Nanobody mutations at a hydrophobic site on a bacterial SCP2 domain

The target is a bacterial SCP2 domain-containing protein, with this sequence: MKFSFLLYALKIKIQKAAKKSAEFKEHLKEKNFTLVIKTADGKRGRFFTFLNGDVISKKGDDTNANVSLIWKDADSAFKIMASGNNEETMKALQNGILKLEGDAQLALWFTGTIKMMMKA

Its binding site is a largely helical surface, with hydrophobic side chains bordered by polar and charged ones. The starting binder is a nanobody: EVQLQASGGGLVQAGGSLRLSCAASRSLSGVVAVGWYRQAPGKQRELVASIYIDGKTEYPDSVKGRFAISRDNAENTVYLQMNSLKPEDTAVYYCNTQVLFAPDFWGQGTQVTVSS

Residues are numbered sequentially along each chain, not by an antibody scheme. All structures and binding outcomes here are computational predictions, not measurements. Each mutant is built on the best design so far, called the baseline, and its mutations are kept only if it improves on that design.

With the starting design as the baseline, G30→E/F105→L lowers predicted affinity. In CDR1, E30 rests against target L93 and Q94, which glycine only grazes, but neighbouring binder S29 loses its hydrogen bond to Q94. In CDR3, L105 meets target N86 as phenylalanine does.

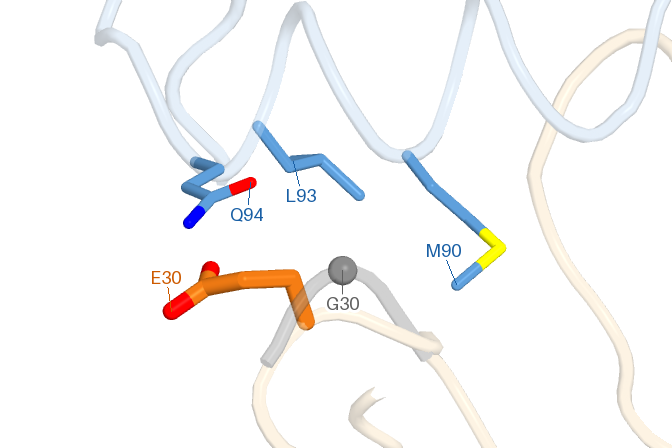
G30→E is shown with the old side chain in gray, the new one in orange, and target M90, L93 and Q94 in blue. Each close-up shows one of several predicted models, with close polar atoms joined by dashes; the discussion ignores those that don't recur across predictions.

The mutation T57→I improves predicted binding and becomes the baseline. Neither side chain at this CDR2 position holds a steady target contact, so the effect is probably indirect. Binder V32 now reaches target A104, and binder D54 hydrogen bonds to the A104 backbone, although it also approaches the like charge of target D103.

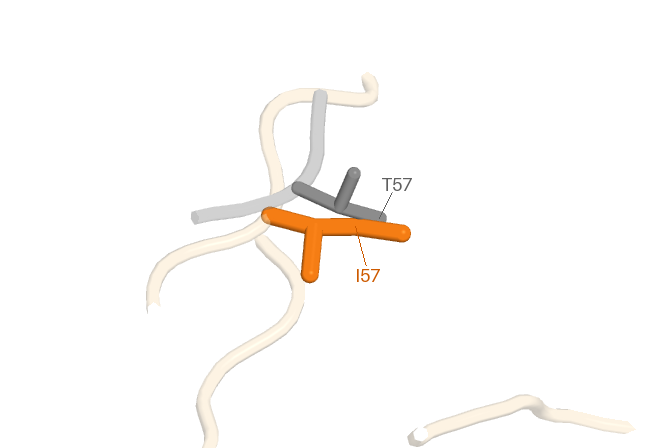
T57→I is shown, with no target residue near enough to draw.

With F101→Y/A102→Y, the binder is predicted to hold the target far less firmly. In CDR3, F101 sits among target L69, W71, M81 and T111, whereas Y101 meets only T89 and T111, suggesting that its hydroxyl suits the hydrophobic pocket poorly. Y102 trades alanine's backbone hydrogen bond with target K115 for one with N86, and its bulk may also matter.

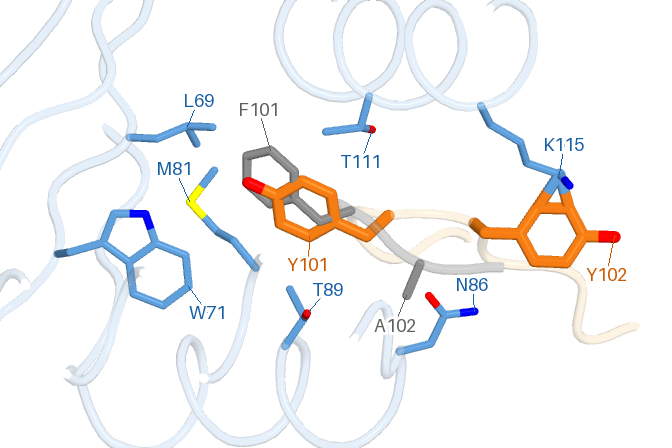
F101→Y/A102→Y is shown with target L69, W71, M81, N86, T89, T111 and K115.

Relative to the baseline, V32→M/I53→V sharply lowers computed affinity. M32 keeps valine's contacts with target L100 and L108 but exchanges A104 for L93, while binder position 53 stays peripheral. Binder D54 also loses its hold on A104, so the pair may displace CDR2.

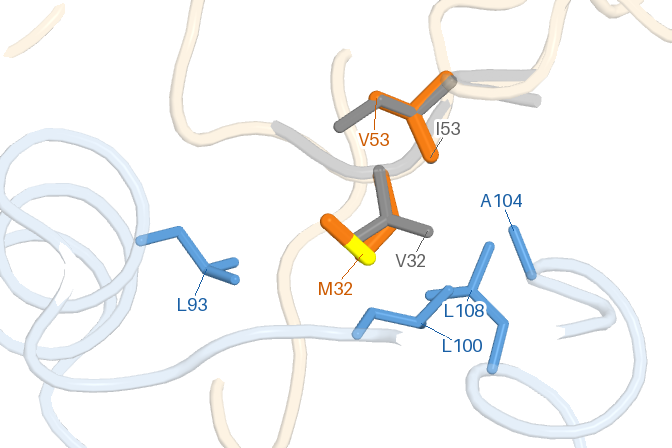
V32→M/I53→V is shown with target L93, L100, A104 and L108.

For I53→L/P103→E, the predicted outcome is essentially no change. L53 gains contact with target L100, and E103 replaces proline's backbone hydrogen bond to target N86 with salt bridges to K115 and K119. Losses elsewhere in CDR3, including the contact of binder F101 with target W71, may offset these gains.

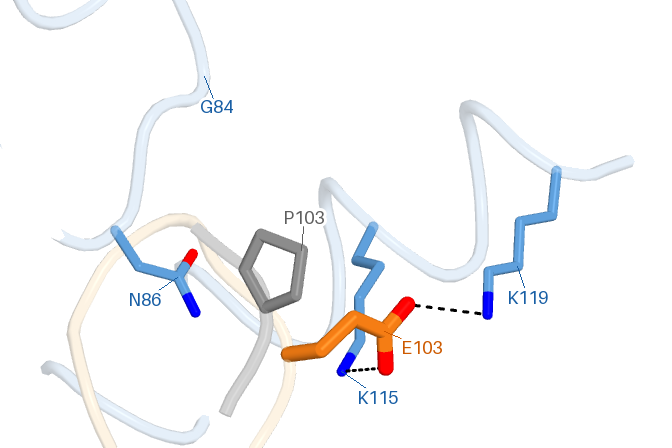
P103→E is shown with target G84, N86, K115 and K119.

With V99→I/A102→G, the modelled binder holds the target more firmly, and both mutations join the baseline. The longer I99 adds target M90 to valine's contact with N86. G102 gives up alanine's packing against target N85 and N86 and its backbone bond to K115. Either added hydrophobic contact or a more flexible loop could account for the gain.

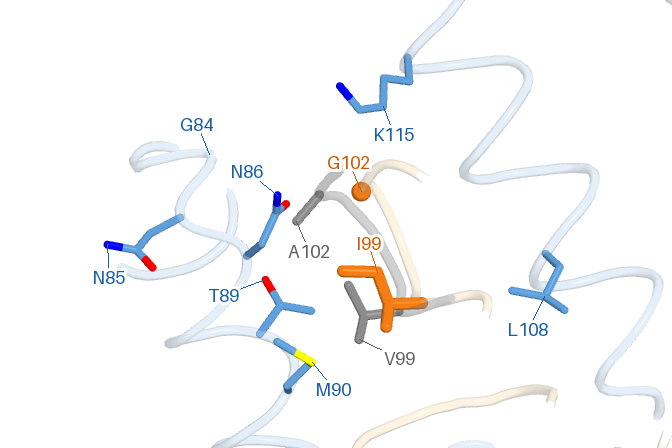
V99→I/A102→G is shown with target residues including N85, N86, M90 and K115.

Against this baseline, F101→L/G102→I greatly lowers predicted affinity. Beforehand, binder F101 lies against target T111 and I114, and G102 skirts target N86 and K115. The mutant cannot be placed reliably on the target, so its contacts offer no explanation.

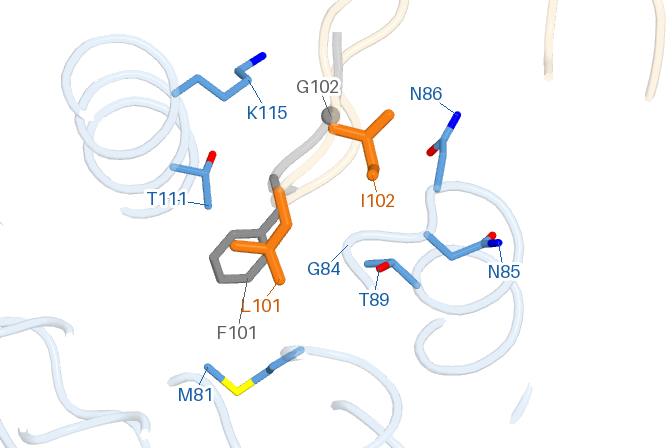
F101→L/G102→I is shown with target residues including M81, N86, T111 and K115.

The mutation S29→T leaves computed binding about the same. Both side chains only brush target Q94, consistent with an edge position that has room for an extra methyl group.

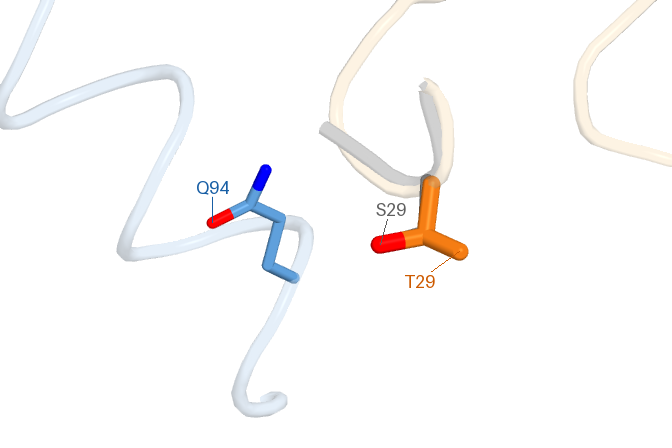
S29→T is shown with target Q94.

With P103→R, the binder is expected to hold the target less firmly. Like proline, arginine scarcely engages target N86 and K115, but binder I53 loses target L93 and binder F101 loses target I114. Proline may help shape CDR3, and a positive charge near K115 may be unfavorable.

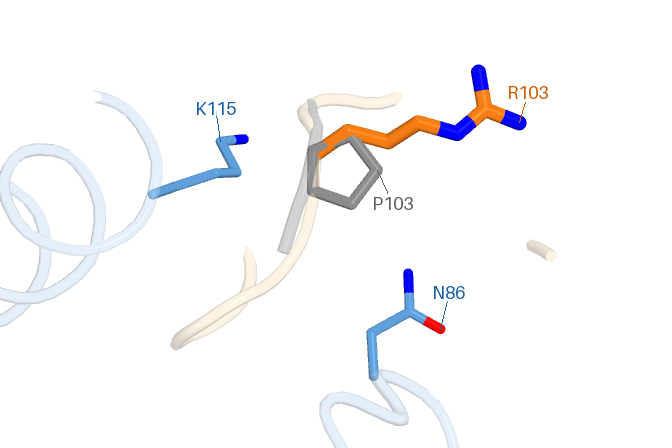
P103→R is shown with target N86 and K115.

Compared with the baseline, S29→P/Y52→S/E58→T lowers predicted affinity by a large margin. It removes the binder tyrosine that covers target A104, Q105 and L108 and the glutamate that hydrogen bonds to Q105, while proline constrains CDR1. No dependable complex emerges, leaving the cause unresolved.

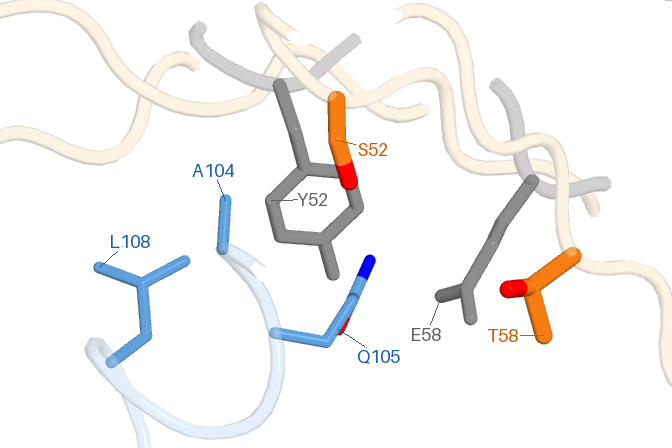
Y52→S/E58→T is shown with target A104, Q105 and L108.

The mutant D54→N/L100→V shows a decline in modelled binding. N54 removes the like-charge pairing with target D103 but loses the hydrogen bond to the A104 backbone. Binder V100 retains target T111 without leucine's reach to target L100 and A107. Either loss could contribute.

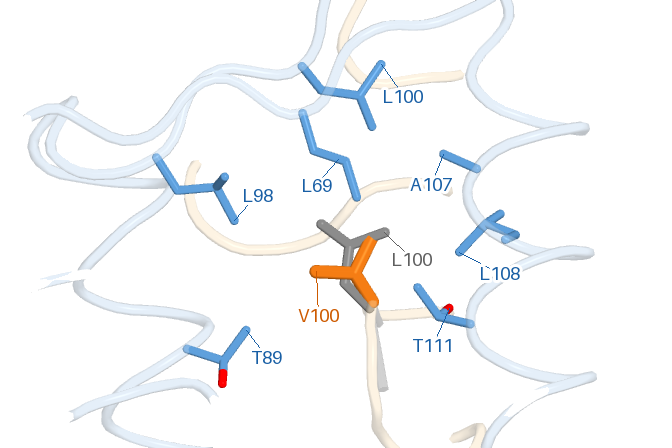
Binder L100→V is shown with target residues including L100, A107 and T111.

With S29→G/Y52→L/E58→T, the binder is predicted to hold the target about as firmly. L52 still covers target A104 and Q105, though not L108, and T58 drops the hydrogen bond to Q105, which thus appears dispensable here. New contacts from binder S27 to target Q94, and from binder F101 to target L69 and M81, may compensate.

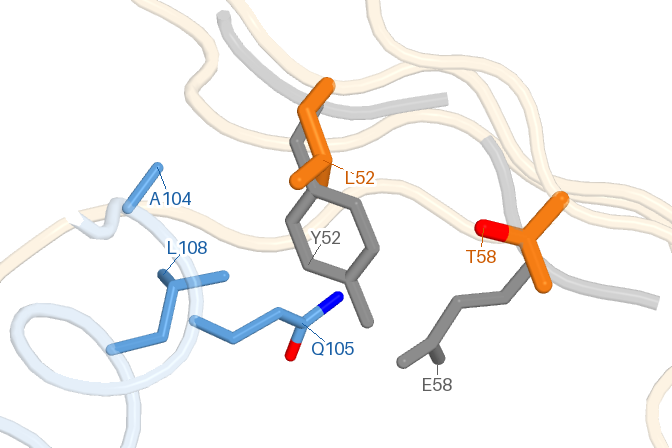
Y52→L/E58→T is shown with target A104, Q105 and L108.

On the same baseline, P103→L sharply lowers computed affinity. Leucine gains a backbone hydrogen bond to target N86, yet binder I53 and F101 again lose target L93 and I114, respectively. This supports a structural role for proline, although the contacts do not explain the size of the drop.

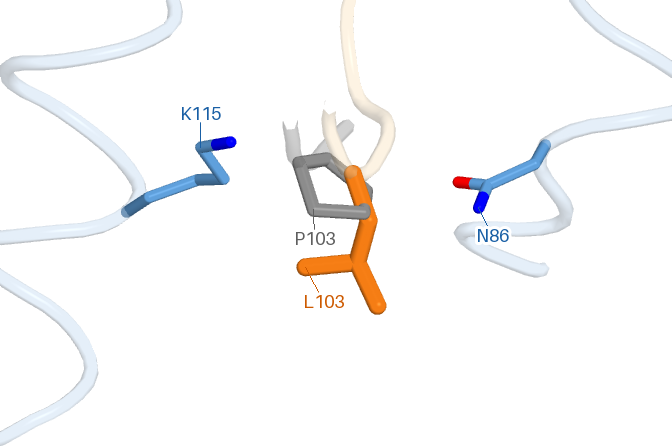
P103→L is shown with target N86 and K115.

For G30→A/G102→S, the predicted outcome is weaker binding. Both glycines make little contact, whereas A30 meets target M90 and S102 hydrogen bonds to target N86. Binder I99 loses N86, however, and the new contacts may not repay the loss of backbone freedom.

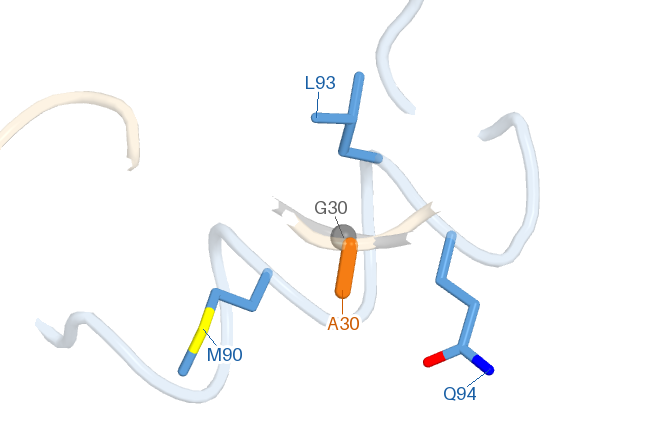
G30→A is shown with target M90, L93 and Q94.

With Y52→D, the modelled binder holds the target less firmly. Aspartate keeps target A104 and hydrogen bonds to Q105 but loses L108, and binder D54 loses its bond to A104. The leucine mutant tolerates the same losses, so the likelier problem is a charge against this partly nonpolar patch.

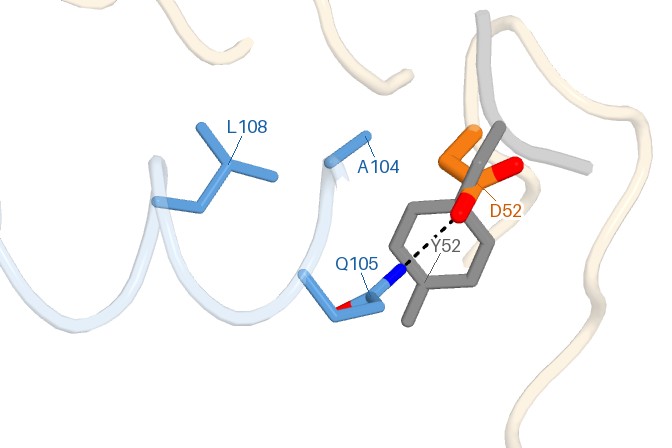
Y52→D is shown with target A104, Q105 and L108.

Relative to the baseline, V31→F/I99→V/L100→V raises predicted affinity and is carried forward. F31 settles against target M90, which valine only grazes, and the restored V99 contacts target N86, T89 and M90. Binder V100 exchanges leucine's packing for a backbone hydrogen bond to target T111, while binder F101 returns to target L69, W71 and M81. Better seating of that ring may explain the gain, but no single mutation can be credited.

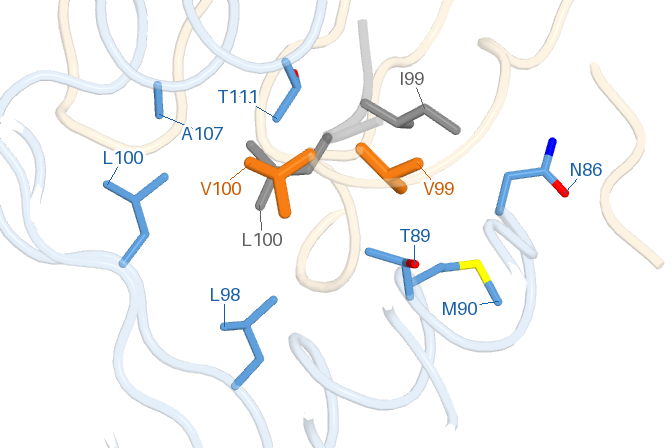
Binder I99→V/L100→V is shown with target residues including N86, T89, M90 and T111.

The mutant S27→T/G30→R/G102→E shows a large decline in computed binding. In the baseline, binder S27 and G30 lie loosely near target Q94, and G102 makes a backbone hydrogen bond to target K115. Long charged side chains may not fit in place of the glycines, but the mutant's placement is too uncertain to tell.

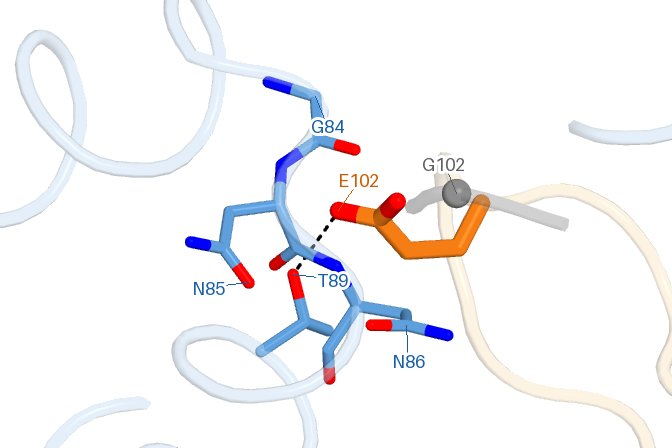
G102→E is shown with target G84, N85, N86 and T89.

The best design carries V31→F/T57→I/L100→V/A102→G, has a confidently modelled interface, and is predicted to bind far better than the start. Its sequence is: EVQLQASGGGLVQAGGSLRLSCAASRSLSGFVAVGWYRQAPGKQRELVASIYIDGKIEYPDSVKGRFAISRDNAENTVYLQMNSLKPEDTAVYYCNTQVVFGPDFWGQGTQVTVSS

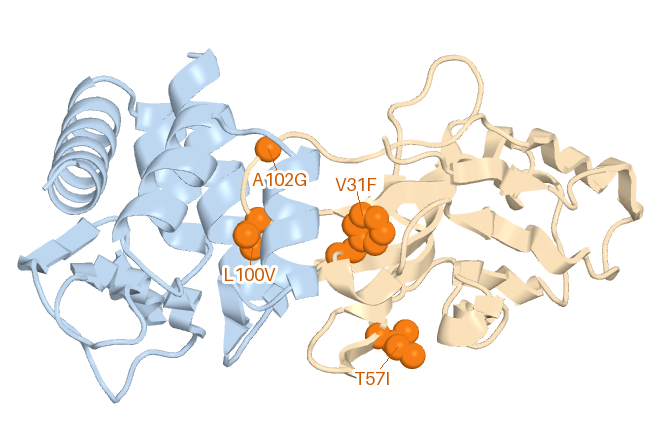
The final complex is shown with the target in pale blue, the binder in pale orange, and side chains that differ from the start as orange spheres.

For this target, the predictions favor a hydrophobic CDR3 that seats F101 against target L69, W71 and M81, flanked by compact V99, V100 and G102 and followed by P103. In CDR1 they favor F31 on target M90 and V32 on target L100 and L108. In CDR2 they favor tyrosine, or possibly leucine, at 52 over target A104 and Q105, with binder D54 bonded to the A104 backbone and I57 acting from outside the interface. Only the preferences at binder positions 52, 57 and 103 are supported by single mutations.

The predictions disfavor aspartate at binder position 52 and arginine or leucine at 103. Every mutant that replaces binder F101 or G30, or puts anything larger than alanine at 102, also fares worse, though always alongside other mutations. Overall, they favor preserving the fit of the loops to the hydrophobic surface over adding polar contacts at its rim.